# Fitting a minibinder to a mixed polar and nonpolar site on a DUF4065 protein

A surface that mixes greasy side chains with exposed backbone poses a double problem. A binder has to cover the nonpolar atoms, yet every polar group it strips of water needs a new hydrogen-bonding partner. That was the situation at this site on a DUF4065 domain-containing protein from Sphaerotilaceae, where leucine, methionine and proline sat among amides and charged side chains.

Target sequence: MPYSPAIVANAVLYRAKQHGLYVSHLKLQKLMFFTHAWRLALHNRAAVEERPEAWEYGPIFSTLYHRLKGSGHEQLRDYIATVQPQTNAYAELMPSPGDAGFWRILDQVVDRYGPLNALQLCTMSHQPGGAWDQARKLKQATIPDETIRSCFREMLK

Starting minibinder, 89 residues: MLTAEEVIEKLKKKGFEAYYNKHNDTVTIFYFLDPKIKDPNSENAIVFLWYDLKTGEYILVPGSEKLIDEKTKKLLDELIKEYKVKILK

Every structure and outcome described here was predicted by a model, and none was measured in an experiment.

In the starting design, the binder's third strand lay against the target's P115 to Q120 stretch. The preceding binder loop presented N41 and E43 to the region around target Y22, while the binder's last residues, L88 and K89, reached target R112, Y113, M124 and M155. Each candidate was built on the best design so far, the baseline, and compared with it.

## Candidate 1: E43K and K89Q

Taken as a whole, the E43K and K89Q variant was predicted to bind far less tightly than the baseline. Binder E43 had rested on target Y22, with its backbone hydrogen-bonded to target N117 and its side chain to the backbone of target A118. Binder K89 had lain against target M155 and bonded to that residue's backbone, while its own backbone engaged target Y113.

The variant had no reliable placement on the target. Lysine cannot accept a hydrogen bond as glutamate does, which made E43K a reasonable suspect, but the two replacements could not be separated. Neither was kept.

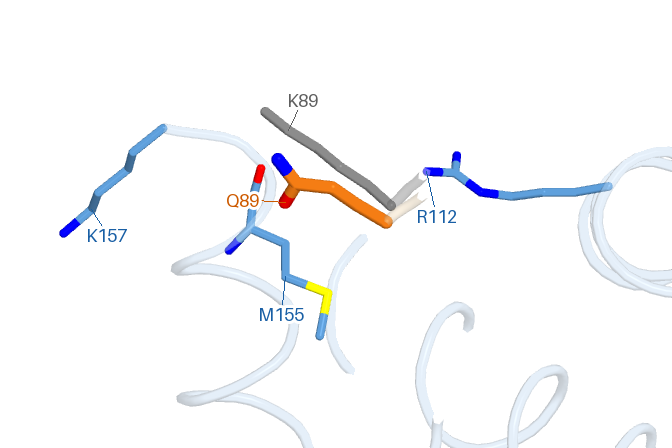
K89Q near target R112, M155 and K157, with the old side chain in gray, the new one in orange and the target's residues in blue. In every panel, a dashed line is a polar contact in that particular model; the text counts only contacts that most of the models share.

## Candidate 2: L88F and K89E

As I read the prediction, L88F with K89E was a large loss for binding. Binder L88 had nestled against target R112 and M124, next to K89 in the terminal loop. The replacements enlarged that side chain and reversed its neighbor's charge, and the model could no longer position the binder with confidence. An acid may have been a poor partner for target M155 and its backbone carbonyl, though no trustworthy structure was available to show it. The starting design remained the baseline.

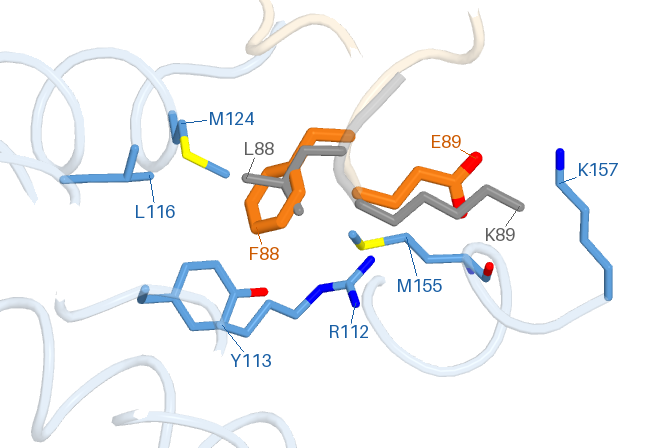
L88F and K89E among target R112, Y113, L116, M124, M155 and K157.

## Candidate 3: I46T and K89V

Here I46T and K89V were under evaluation, and the result was modelled as a looser binder than the baseline. On the third strand, T46 still touched target Q120, as isoleucine had. V89 gave up lysine's hydrogen bond to the backbone of target M155, but it sat against target W38 and M155 and retained the backbone bond to target Y113.

Farther away, binder N41 lost its bonds to the backbone of target G20 and Y22, along with its contact with target L21. That loosening may have explained the decline, although it could not be assigned to either replacement. The pair was dropped.

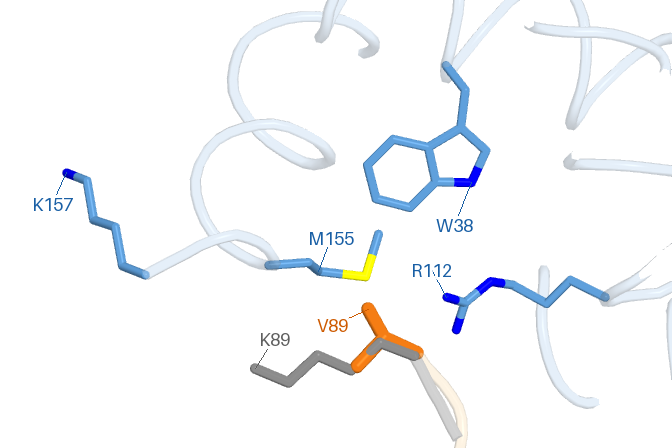
K89V beside target W38, R112, M155 and K157.

## Candidate 4: E43L and I46V

For the E43L and I46V variant, predicted binding deteriorated sharply. Leucine had no way to reproduce glutamate's side-chain hydrogen bond to the backbone of target A118, and valine offered target Q120 one carbon less than isoleucine had. Either change could have mattered, and no dependable arrangement of the complex emerged to distinguish them. The baseline stood.

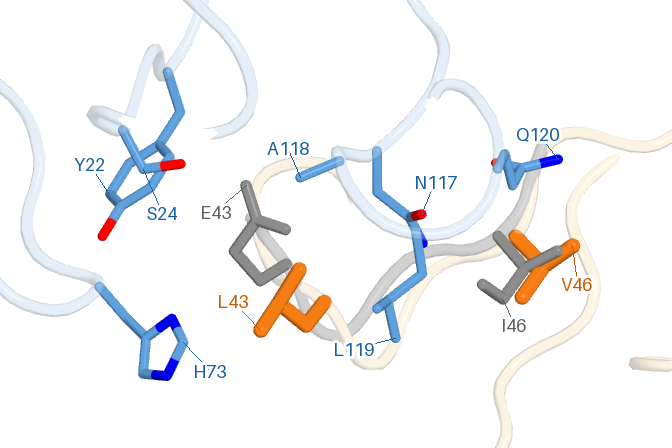
E43L and I46V with target residues including Y22, N117, A118 and Q120.

## Candidate 5: F48M and L88F

Versus the baseline, the F48M and L88F variant was expected to be about an equally good binder. F48, on the binder's third strand, had only grazed target Q120, and methionine made no lasting contact there. F88 kept leucine's contacts with target R112 and M124 and also reached target Y113.

Elsewhere, binder N24 lost its bond to the backbone of target D111, binder V47 left target P115, and binder P62 left target M124. The gain and the losses may have roughly cancelled. Neither replacement was carried forward.

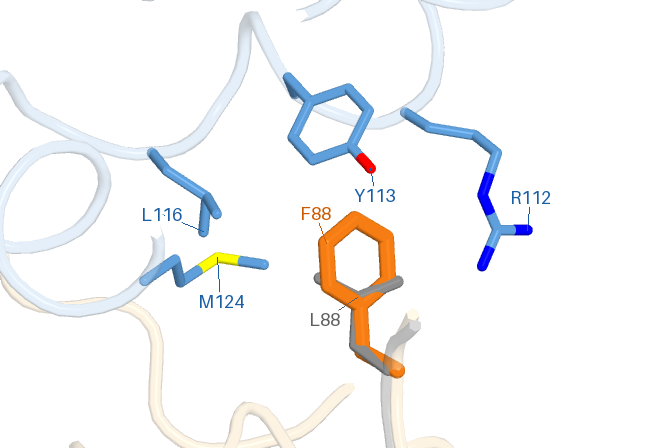
L88F with target R112, Y113, L116 and M124.

## Candidate 6: E43R

Taken alone, E43R was predicted to make the binder hold the target far less tightly than the baseline did. No convincing bound position was found, and this time a single replacement was responsible. A carboxylate can accept a hydrogen bond from a backbone NH such as that of target A118, whereas arginine is a donor, longer and oppositely charged. I inferred that this loop position needed an acceptor, which also fitted the candidates carrying lysine or leucine there. E43 stayed.

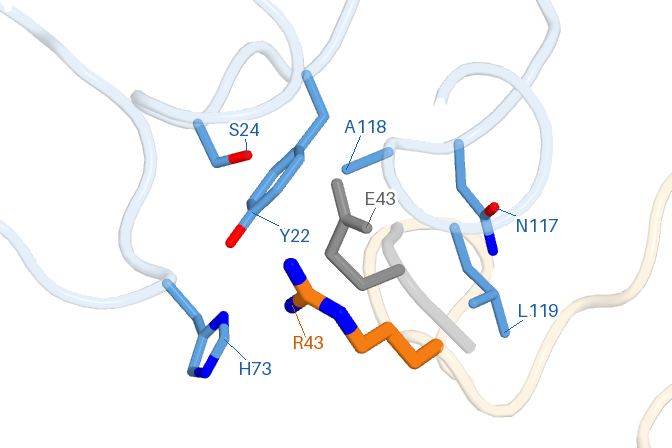
E43R laid onto the earlier design's pose, near target Y22, N117, A118 and L119.

## Candidate 7: E43K and K89M

The way I saw it, E43K with K89M was a loss for predicted binding. K43 still leaned on target Y22, but the hydrogen bonds to target N117 and A118 were gone, and nearby binder N41 let go of target G20, L21 and Y22. At the terminus, M89 lay against target M155 without lysine's side-chain bond, and its backbone bonded to target R112 and Y113.

The damage around position 43 supported the idea that glutamate helped to seat the whole loop. The setback was milder than when E43K came with K89Q, suggesting that methionine suited position 89 better than glutamine. The baseline did not change.

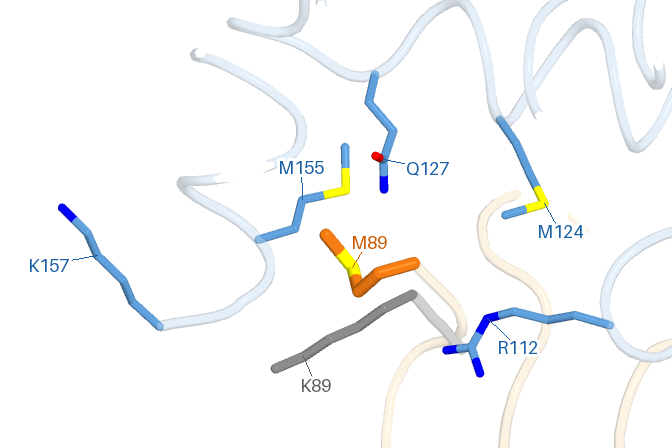
K89M near target R112, M124, Q127, M155 and K157.

## Candidate 8: A45P and P62S

This candidate tested A45P with P62S, and the computed result was a much looser binder than the baseline. A45, on the binder's third strand, had made a backbone hydrogen bond to target N117, and binder loop residue P62 had touched target M124. Proline removes a backbone NH and often distorts a strand, while serine gives up proline's rigid nonpolar ring. Either effect might have been why the binder found no well-defined seat. Both replacements were discarded.

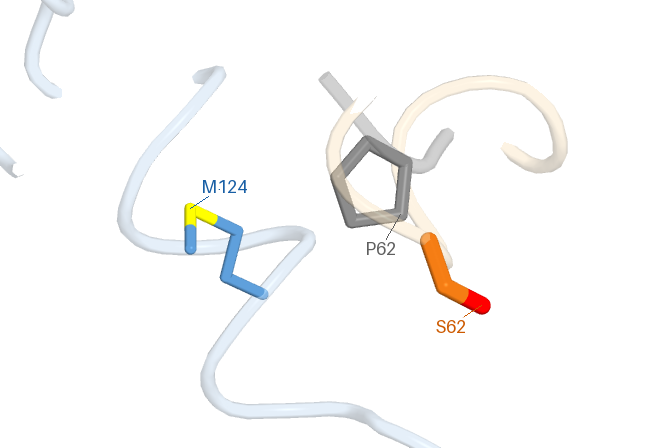
P62S beside target M124.

## Candidate 9: W50F and V61R

With W50F and V61R, binding to the target was expected to deteriorate severely. W50, on the binder's third strand, had merely brushed target R112, while V61, on the fourth, had sat against target L116. The first replacement shrank an aromatic ring, and the second put a long, charged side chain where a small hydrophobic one had met a leucine. The complex was too uncertain to reveal new contacts or apportion blame, and the starting design stayed in place.

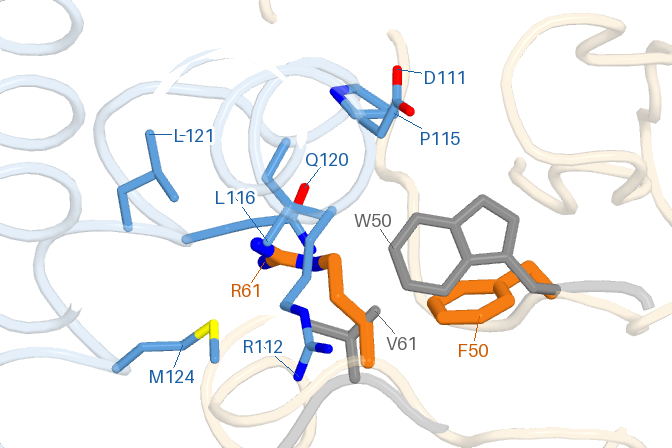
W50F and V61R laid onto the earlier design's pose, with target residues including R112, P115, L116 and M124.

## Candidate 10: L49A and K89V

Against the baseline, the L49A and K89V variant was predicted to be the stronger binder. Position 49, on the binder's third strand, made no persistent target contact as either leucine or alanine. V89 again traded lysine's side-chain hydrogen bond for nonpolar contact with target W38, while keeping its contact with target M155 and its backbone bond to target Y113.

Unlike in candidate 3, binder N41 held on. I46T may have been the liability there, or L49A may have helped indirectly here, in a way the contacts did not show. Both replacements were carried forward into the new baseline.

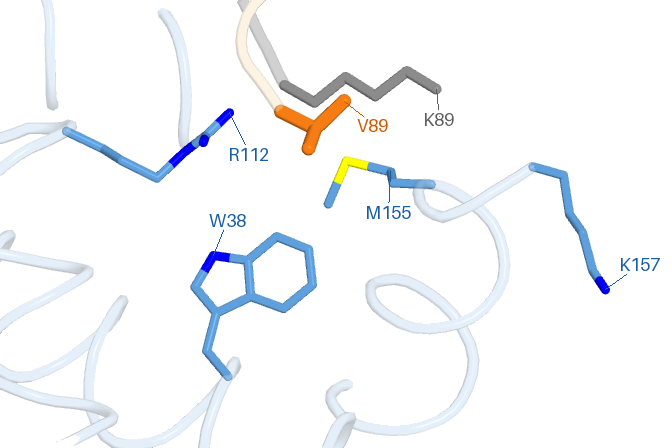
K89V with target W38, R112, M155 and K157.

## Candidate 11: L67E

On its own, L67E gave a variant modelled to bind far less tightly than the baseline. L67, in a binder loop, had met target L119 in a simple leucine-to-leucine contact. With glutamate there, the binder had no credible position on the target. Burying a carboxylate against hydrocarbon costs hydration and returns little, which seemed the likeliest explanation. L67 was retained.

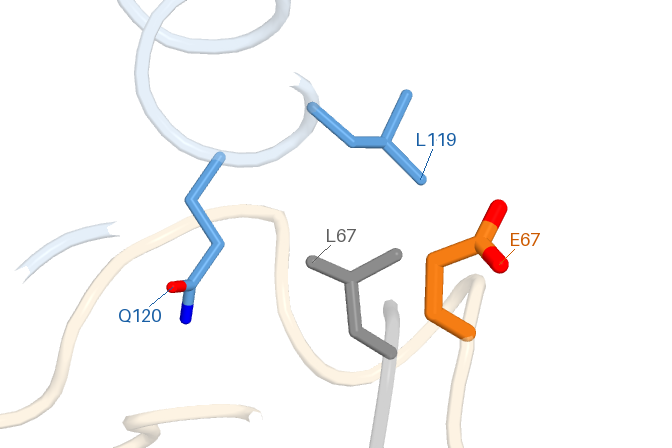
L67E near target L119 and Q120.

## Candidate 12: H23I and L88K

To my eye, H23I with L88K was a heavy loss for computed binding. Binder loop residue H23 had touched target H19, but I23 lay against target D107, Q108 and D111 instead. L88 had contacted target R112, Y113 and M124 in this baseline, whereas K88 found no stable partner.

The surroundings rearranged too. Binder N21 picked up target D111, binder N24 moved its hydrogen bond from the backbone of target D111 to that of Q108, and binder N41 lost its bonds to target G20 and Y22. This looked like a shift whose new contacts did not repay the old ones, though neither replacement was tested separately. Both were left behind.

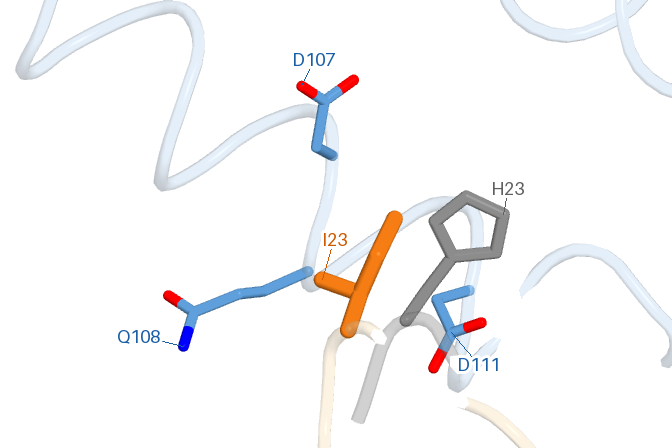
H23I near target D107, Q108 and D111, with the old binder laid onto the new pose.

## Candidate 13: W50F

It was W50F alone that was evaluated here, and it yielded a tighter predicted binder than the baseline. Where tryptophan had only skimmed target R112, phenylalanine settled onto target P115 and L116, and binder L88 also gained contact with target L116. The smaller, wholly nonpolar ring apparently fitted this hydrophobic patch better.

The result pointed to V61R as the likelier trouble in candidate 9, although the baseline had changed in between. W50F joined L49A and K89V in the baseline.

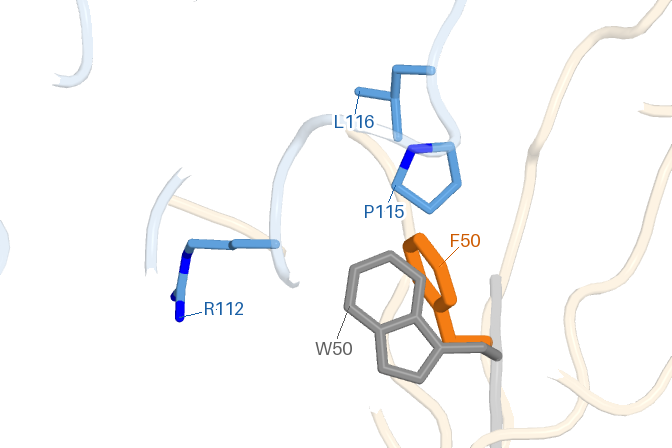
W50F with target R112, P115 and L116.

## Candidate 14: L88Y

For the L88Y variant, modelled binding deteriorated greatly. Leucine had been tucked against target R112, L116 and M124, and with tyrosine the complex could not be placed reliably. Phenylalanine had been tolerated alongside F48M in candidate 5, so an aromatic ring was not a sufficient explanation. The hydroxyl may have lacked a partner, or this baseline may have left less room around target L116. L88 stayed.

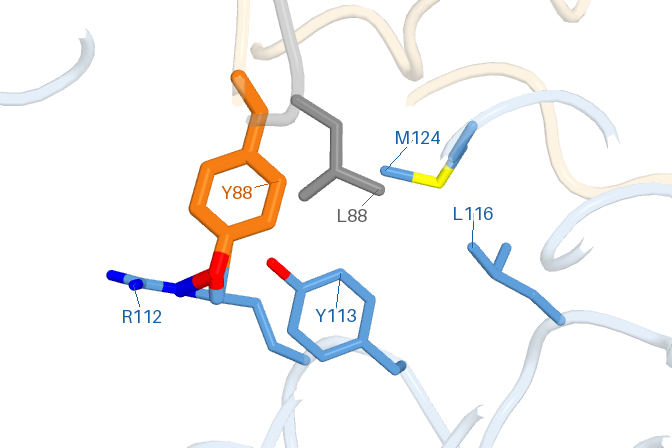
L88Y among target R112, Y113, L116 and M124.

## Candidate 15: E17D and V89F

Versus the baseline, the E17D and V89F variant was expected to be the stronger binder. Position 17, on the binder's first strand, had no sustained target contact before or after. In this baseline V89 touched target M155 but no longer W38. F89 reached both and preserved the backbone hydrogen bonds to target R112 and Y113, although binder A45 lost its backbone bond to target N117.

A larger ring spanning tryptophan and methionine was the natural explanation, but a contribution from E17D could not be excluded. Both replacements were kept.

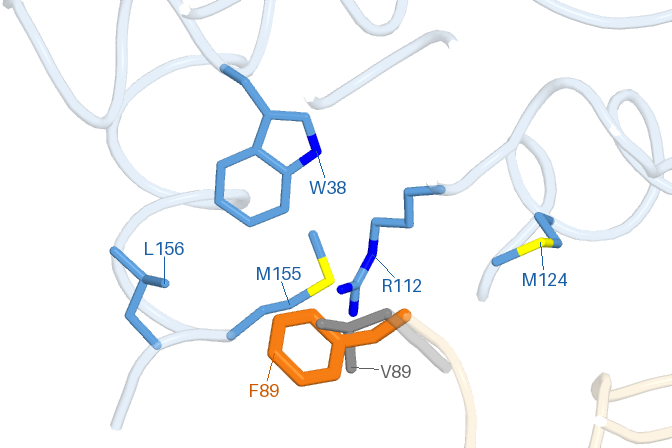
V89F with target W38, R112, M124, M155 and L156.

## The resulting design

Candidate 15 was the best design overall. It differed from the start by E17D, L49A, W50F and K89F, and was predicted to bind far better.

Final sequence: MLTAEEVIEKLKKKGFDAYYNKHNDTVTIFYFLDPKIKDPNSENAIVFAFYDLKTGEYILVPGSEKLIDEKTKKLLDELIKEYKVKILF

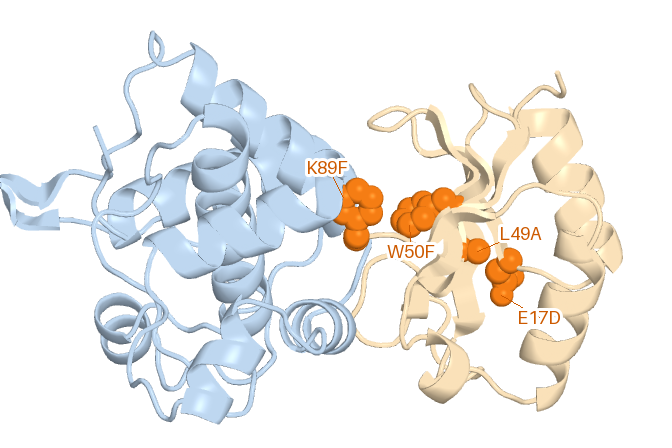
The whole final complex, with the target in pale blue, the binder in pale orange and the side chains that differ from the start as orange spheres.

## What this target wants from a binder

The predictions favored close nonpolar coverage of the target's hydrophobic residues. Binder V47 and F50 covered target P115 and L116, binder V61 also met L116, and binder P62 and L67 met target M124 and L119 respectively. At binder position 50, phenylalanine was preferred to tryptophan. The terminus did best with leucine at 88, against target R112, L116 and M124, and phenylalanine at 89, against target W38 and M155, although position 89 was never changed alone.

Around that core, the favored designs kept their hydrogen bonds to the target's backbone, from binder E43 to A118, binder N41 to G20 and Y22, and binder N24 to D111. The binder's own backbone engaged target Q120 at position 47, beside the retained I46, and target R112 and Y113 at position 89. The asparagines and V47 were never replaced, so their importance rested on contacts alone.

The clearest things to avoid were giving up the glutamate at binder position 43, putting an acid at 67 and placing tyrosine at 88. Paired replacements argued more tentatively against positive charge at 61 or 88, an acid at 89, and proline at 45 or its removal from 62. Overall, the predictions favored snug hydrophobic side chains over the target's greasy patches, with acid and amide side chains kept where its backbone needed a partner.